# Editing an antibody against bacterial arsenate reductase

The starting design is an antibody Fv modelled against a bacterial, glutaredoxin-dependent arsenate reductase. Structures and outcomes here are computed, not measured: each edit's effect is inferred from how a model judges the predicted interface.

Target sequence: MKVTMYGIPNCDTIKKAKKWLSEQNVEFDFHDYRKQGVDSEMITQFCQALGWENVVNKRGTTFRQLSQEQKDGLNEQSAISLLVEQPAMIKRPILLVDGQYHLGFKADQYAAVFA

Starting design: VH: EVQLVESGGGLVQPGGSLRLSCAASGFTFSNSLMNWVRQAPGKGLEWVGEIFPKEHSYTTHYAESVKGRFTISRDDSKNSLYLQMNSLKTEDTAVYYCARGWDDRDLEDDPNYRFAPWGQGTTVTVSS VL: DIVMTQTPLSLSVTPGQPASISCKSSQSVRYDEDGDALNWVLQKPGQSPQRLIYEASKRDSGVPDRFSGSGSGTDFTLKISRVEAEDVGVYYCMQVNKGMTFGQGTKLEIK

HC and LC mark the binder's heavy and light chains, each numbered sequentially.

The binder sits over a target loop and the helix that follows it, from K58 to Q65. HC L33, F52, P53 and H56 gather around target T61, while HC D104 hydrogen-bonds to the backbone and side chains of target T61 and T62. Target R59 lies against HC W102 and LC Y31 and forms salt bridges with HC E108, LC D32 and LC E55.

## 1. HC T59R and LC Y31K

Q: What happens when HC T59R and LC Y31K add positive charge to CDR-H2 and CDR-L1?

A: The design underperforms the start in silico and is dropped. LC Y31 rests against target R59 and hydrogen-bonds to it, whereas HC T59 only grazes target Q65. The variant cannot be placed reliably, so its contacts are unknown. Repulsion between the new lysine and target R59 is plausible, though either edit could be responsible.

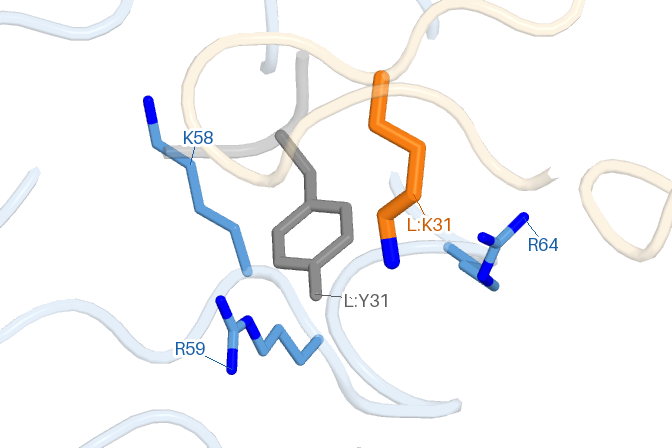
LC Y31K is shown with target K58, R59 and R64, with the old side chain in gray, the new one in orange and the target residues in blue. Here and below, any dashes link polar atoms that lie close in one sampled model; only those that persist from model to model count as bonds in the text.

## 2. HC F52Y and HC H56Q

Q: How do HC F52Y and HC H56Q, both in CDR-H2, affect the design?

A: It performs about as well as the start in silico, so the start is retained. Either ring at HC 52 lies against target T61 and Q65. Glutamine at HC 56, like histidine, hydrogen-bonds to target T61 and T62. It gains a backbone hydrogen bond to target Q65 but loses packing against T62, which may be an even trade.

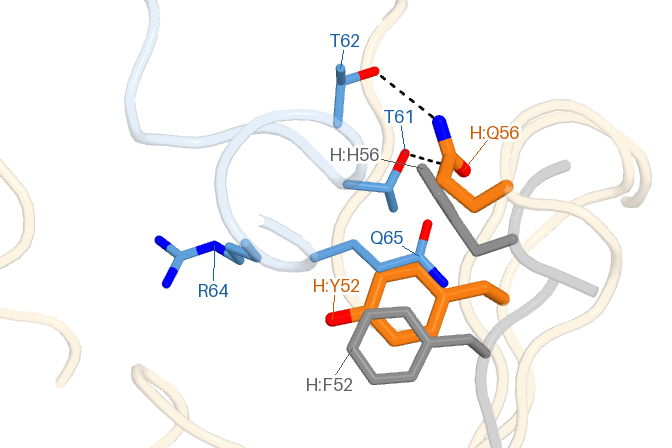
HC H56Q and HC F52Y appear with target T61, T62, R64 and Q65.

## 3. HC E55S and LC E55Y

Q: What follows when HC E55S and LC E55Y replace a glutamate in each chain's second CDR?

A: This design is expected to be a weaker binder than the start, and neither edit is kept. HC E55 has only marginal contact with target T62, but LC E55 forms a salt bridge with target R59. Losing that charge pair is a likely cost, although the variant has no dependable pose to confirm it.

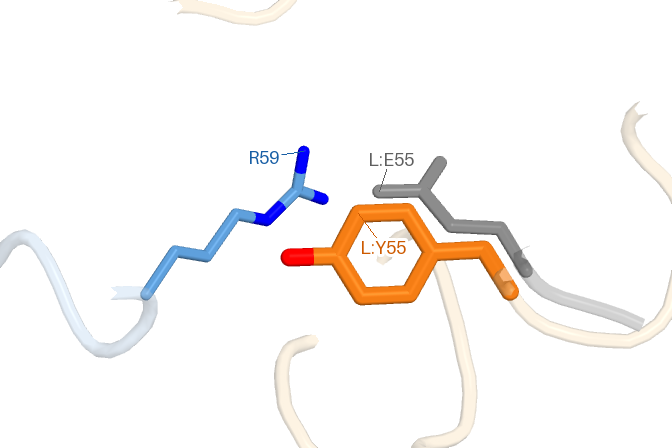
LC E55Y, overlaid on the earlier design's pose, is shown with target R59.

## 4. LC Y31W and LC N97L

Q: How does the design fare with LC Y31W in CDR-L1 and LC N97L in CDR-L3?

A: It outperforms the start in silico and becomes the best design so far. Tryptophan stays against target R59 but lacks the tyrosine's hydrogen bond. LC 97 loses its backbone hydrogen bond to target R64 and now merely brushes it, and HC E108 stops packing against target R59. These losses do not explain the gain. A broader ring may suit the arginine's flat, charged end, but the edits are not tested separately.

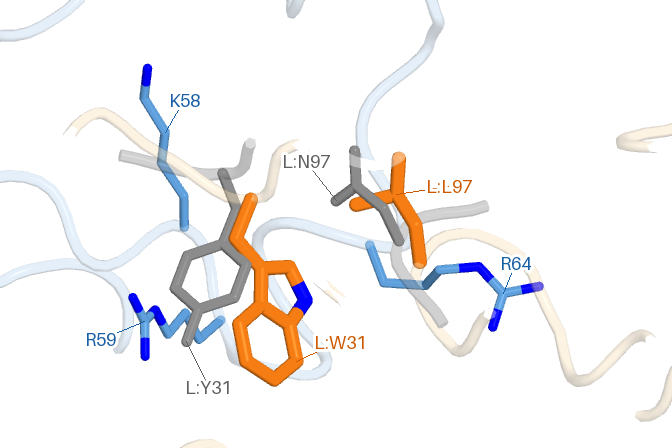
LC Y31W and LC N97L are drawn with target K58, R59 and R64.

## 5. HC P53L and HC E55D

Q: What do HC P53L and HC E55D in CDR-H2 do to design 4?

A: Predicted binding is essentially unchanged, and design 4 stays. Leucine meets target T61 as proline does. HC E55 forms a salt bridge with target R34 in design 4, and the shorter aspartate preserves it. Both positions seem to have some latitude in shape.

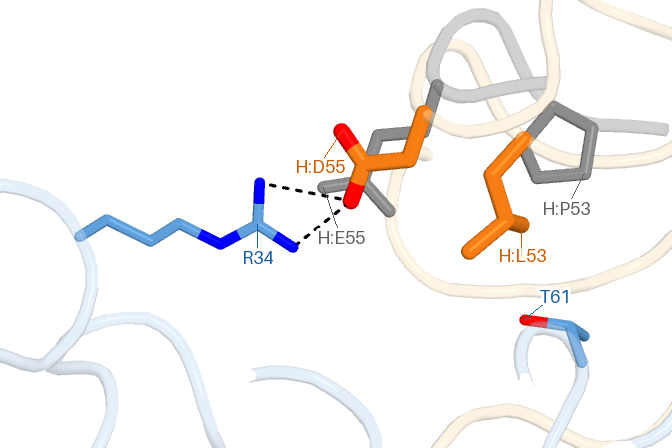
HC E55D and HC P53L are shown with target R34 and T61.

## 6. HC L33Y and LC G99F

Q: What if HC L33Y and LC G99F put aromatic rings into CDR-H1 and CDR-L3?

A: The result underperforms design 4 in silico and is set aside. HC L33 sits against target T61, and LC G99 is at the fringe of target R64. The new rings cannot be located with confidence. Tyrosine may be too bulky for the leucine's place, though the phenylalanine could also contribute.

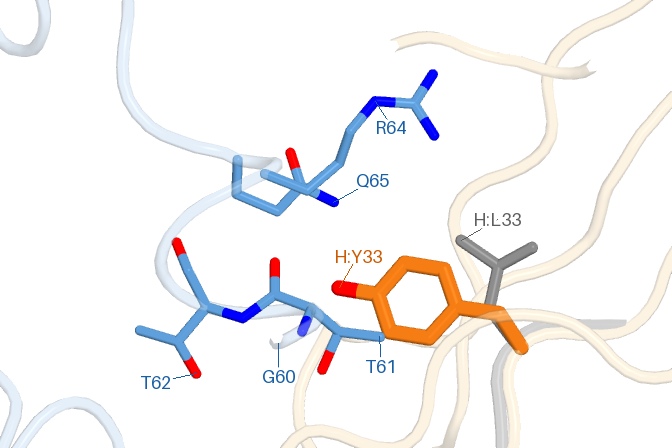
HC L33Y, overlaid on the earlier design's pose, appears with target G60, T61, T62, R64 and Q65.

## 7. HC D104E and LC K98R

Q: HC D104E in CDR-H3 and LC K98R in CDR-L3 both preserve charge. What is their effect?

A: A weaker binder than design 4 is expected, so both are discarded. HC D104 nestles against target G60, T61, T62 and A88. Glutamate keeps much of the hydrogen bonding but loses the bond to the target T61 backbone and packs only against G60. LC 98 also loses its faint contact with target R64 and Q68. Aspartate often caps the exposed backbone at the start of a helix, and the longer glutamate probably fits this one less well.

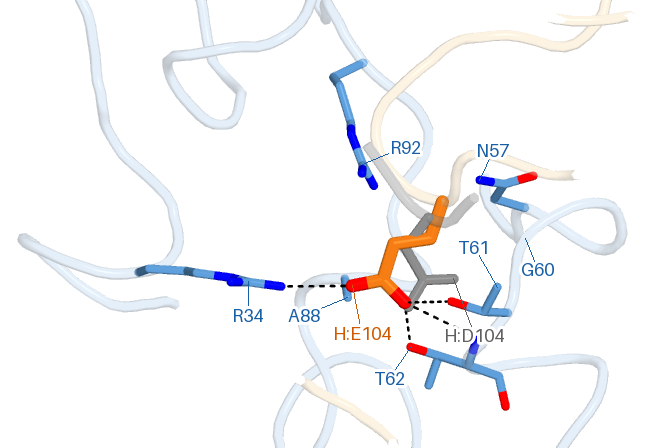
HC D104E is shown among target G60, T61, T62, A88 and R92.

## 8. HC N31Y and LC D34E

Q: What comes of HC N31Y and LC D34E, in the first CDR of each chain?

A: The design is about level with design 4 in silico and is not carried forward. Before and after, HC 31 only skims target N10, as LC 34 does target R59. Both seem too peripheral for these edits to matter.

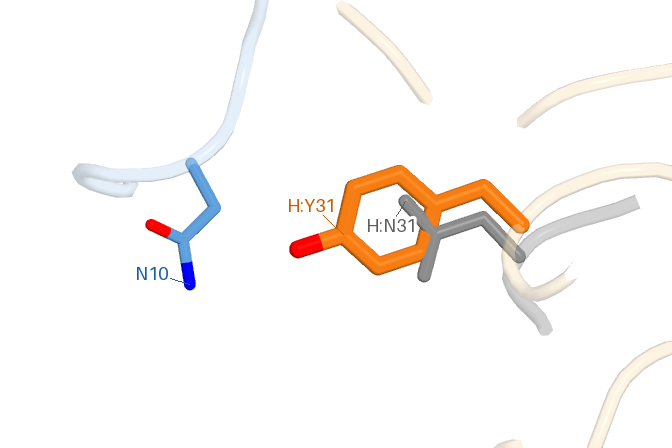
HC N31Y is drawn with target N10.

## 9. HC T28I and HC L33Y

Q: How does the design respond to HC T28I and HC L33Y in CDR-H1?

A: It is expected to be a much weaker binder than design 4, which remains the best design so far. HC T28 hardly reaches target N10, while HC L33 contacts target T61. No trustworthy pose emerges. Both designs containing HC L33Y fall behind, which casts suspicion on the tyrosine without isolating it.

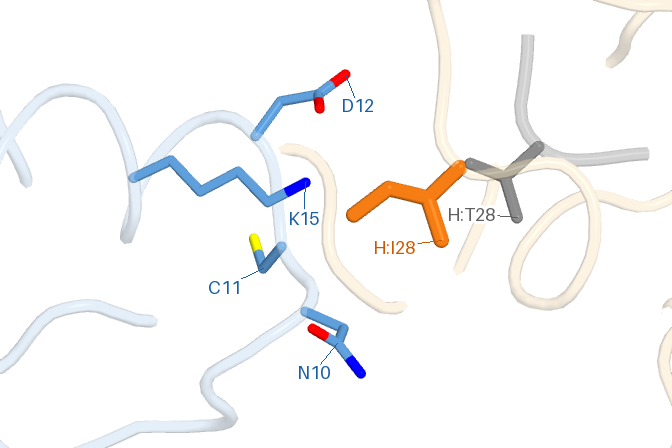
HC T28I appears with target N10, C11, D12 and K15.

## 10. HC L107N and LC G99Y

Q: What changes with HC L107N in CDR-H3 and LC G99Y in CDR-L3?

A: Expected binding stays about the same, and design 4 is kept. Asparagine takes over the leucine's contacts with target K91 and R92. The tyrosine settles against target R64, which glycine scarcely reaches, and HC R114 is no longer near the like-charged target R59. Added contact evidently need not improve a design. A ring seems tolerable at LC 99, further implicating HC L33Y in design 6.

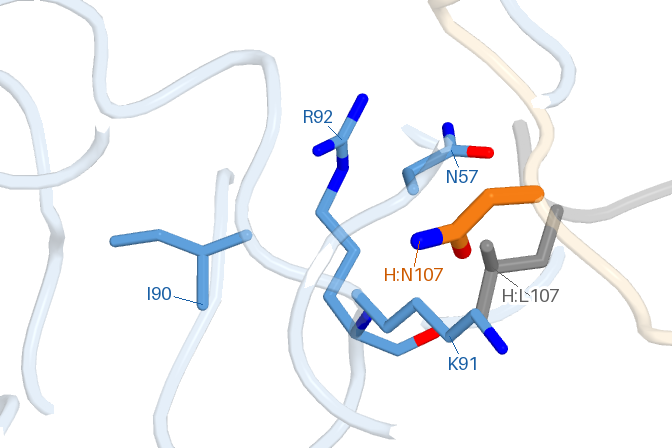
HC L107N is shown with target N57, I90, K91 and R92.

## 11. HC H56F and HC L107D

Q: Where do HC H56F in CDR-H2 and HC L107D in CDR-H3 leave the design?

A: In silico it underperforms design 4, so the edits are dropped. Phenylalanine still lies against target T61, T62 and Q65 but cannot make histidine's hydrogen bonds to the threonines. HC 107 leaves target K91 and R92 to contact D12 and hydrogen-bond to the T13 backbone. The cost may come from the lost bonds, from placing an acid beside target D12, or from both.

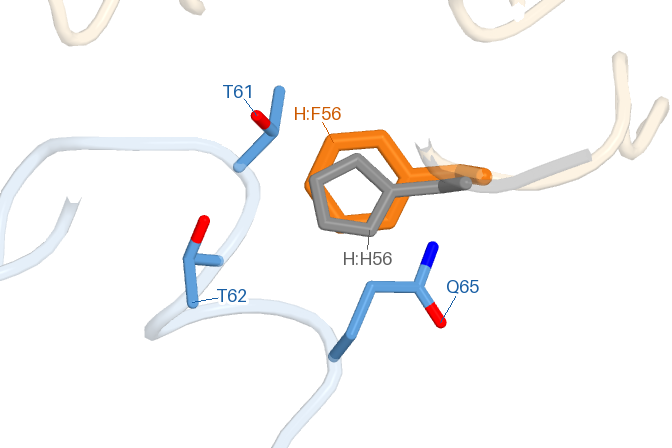
HC H56F is drawn with target T61, T62 and Q65.

## 12. HC W102Y and HC R105Y

Q: What happens when HC W102Y and HC R105Y bring tyrosines into CDR-H3?

A: This design is expected to be a stronger binder than design 4 and becomes the best design so far. HC Y102 keeps the tryptophan's contacts with target R59, G60 and T61 and adds R64. Whereas HC R105 only grazes target N10, C11 and R92, tyrosine fits against target I8, C11 and R34 and hydrogen-bonds to R34. HC R114 also ceases to crowd target R59. A neutral ring plausibly suits this arginine-rich surface better than another arginine, though either edit may contribute.

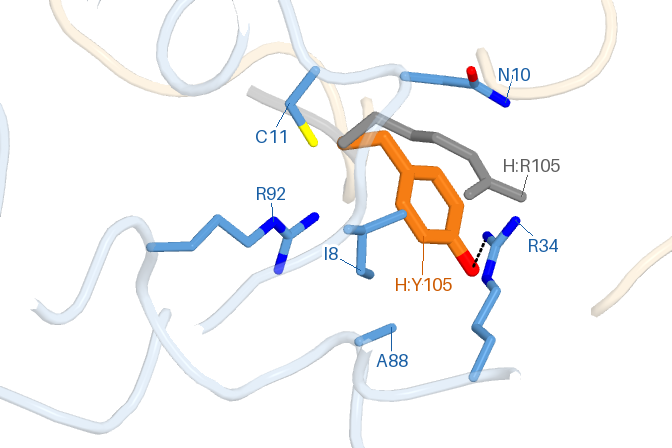
HC R105Y is shown with target I8, N10, C11, R34 and R92.

## 13. HC Y105K and LC W31Y

Q: What if HC Y105K in CDR-H3 is paired with LC W31Y, which restores the original CDR-L1 residue?

A: The design underperforms design 12 by a wide margin in silico, and neither edit is kept. Lysine contacts target N10 and C11 but gives up the tyrosine's hold on target I8 and R34. The smaller ring at LC 31 still meets target R59, while HC Y102 loses its packing against target T61. The edits each remove part of an earlier favorable pair, so their shares of the loss are unclear.

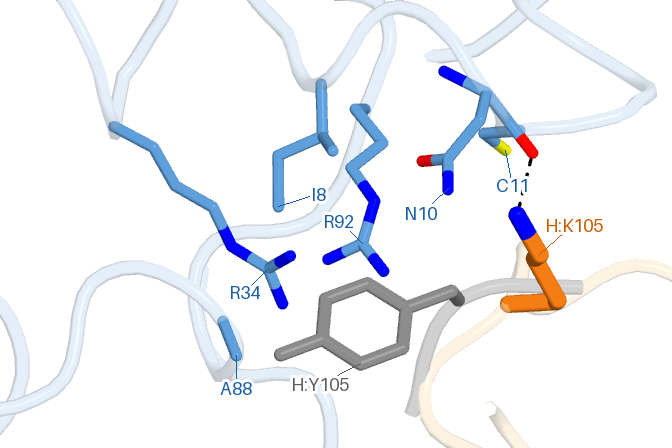
HC Y105K appears with target I8, N10, C11, R34 and R92.

## 14. HC H56Q and LC G99W

Q: How does design 12 respond to HC H56Q in CDR-H2 and LC G99W in CDR-L3?

A: The new design outperforms it in silico, and both edits are kept. Glutamine preserves the hydrogen bonds to target T61 and T62, trading packing against T62 for a backbone hydrogen bond to Q65. Tryptophan, like glycine, only brushes target R64, and LC E33 now presses against target E53 despite their like charges. HC H56Q brings no gain alongside HC F52Y in design 2, and the contacts do not settle why this pair helps.

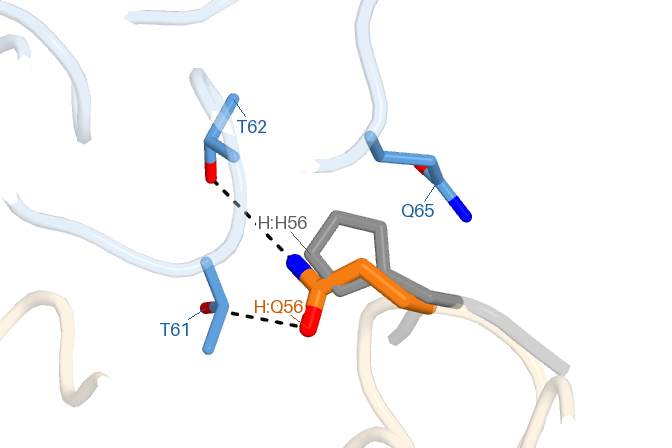
HC H56Q is drawn with target T61, T62 and Q65.

## What the target wants from a binder

Design 14 is the best overall and is expected to be a much stronger binder than the start. It carries HC H56Q, W102Y and R105Y, with LC Y31W, N97L and G99W.

Final design: VH: EVQLVESGGGLVQPGGSLRLSCAASGFTFSNSLMNWVRQAPGKGLEWVGEIFPKEQSYTTHYAESVKGRFTISRDDSKNSLYLQMNSLKTEDTAVYYCARGYDDYDLEDDPNYRFAPWGQGTTVTVSS VL: DIVMTQTPLSLSVTPGQPASISCKSSQSVRWDEDGDALNWVLQKPGQSPQRLIYEASKRDSGVPDRFSGSGSGTDFTLKISRVEAEDVGVYYCMQVLKWMTFGQGTKLEIK

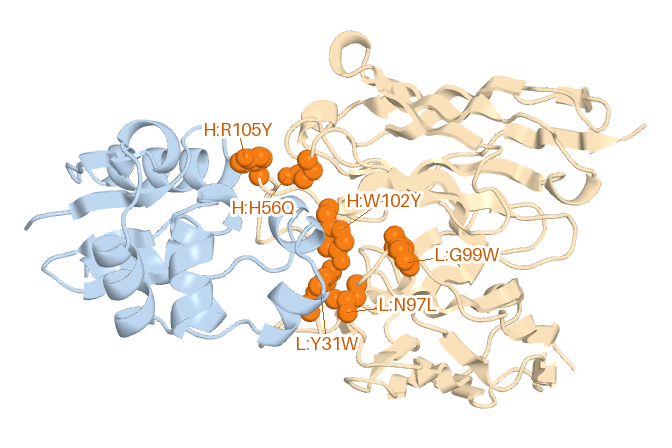
The whole final complex is shown with the target in pale blue, the binder in pale orange and the side chains that differ from the start as orange spheres.

Because the edits come in pairs, preferences at single positions are inferences. Around target T61 and T62, the predictions favor a short acid at HC 104, a hydrogen-bonding side chain at HC 56, leucine at HC 33 and a ring at HC 52. Around target R59, they favor the aromatic LC W31 and HC Y102, together with salt bridges from LC D32 and E55. HC Y105 extends the interface to target I8, C11 and R34, while the acidic HC E55 and E50 pair with target R34 and R64, respectively.

The predictions tolerate the edits tried at HC 31, HC 53 and LC 34, and leave room for a large ring at LC 99. They argue against lysine at LC 31 or HC 105, tyrosine at HC 33, a longer acid at HC 104, loss of the acid at LC 55, and phenylalanine at HC 56 combined with aspartate at HC 107.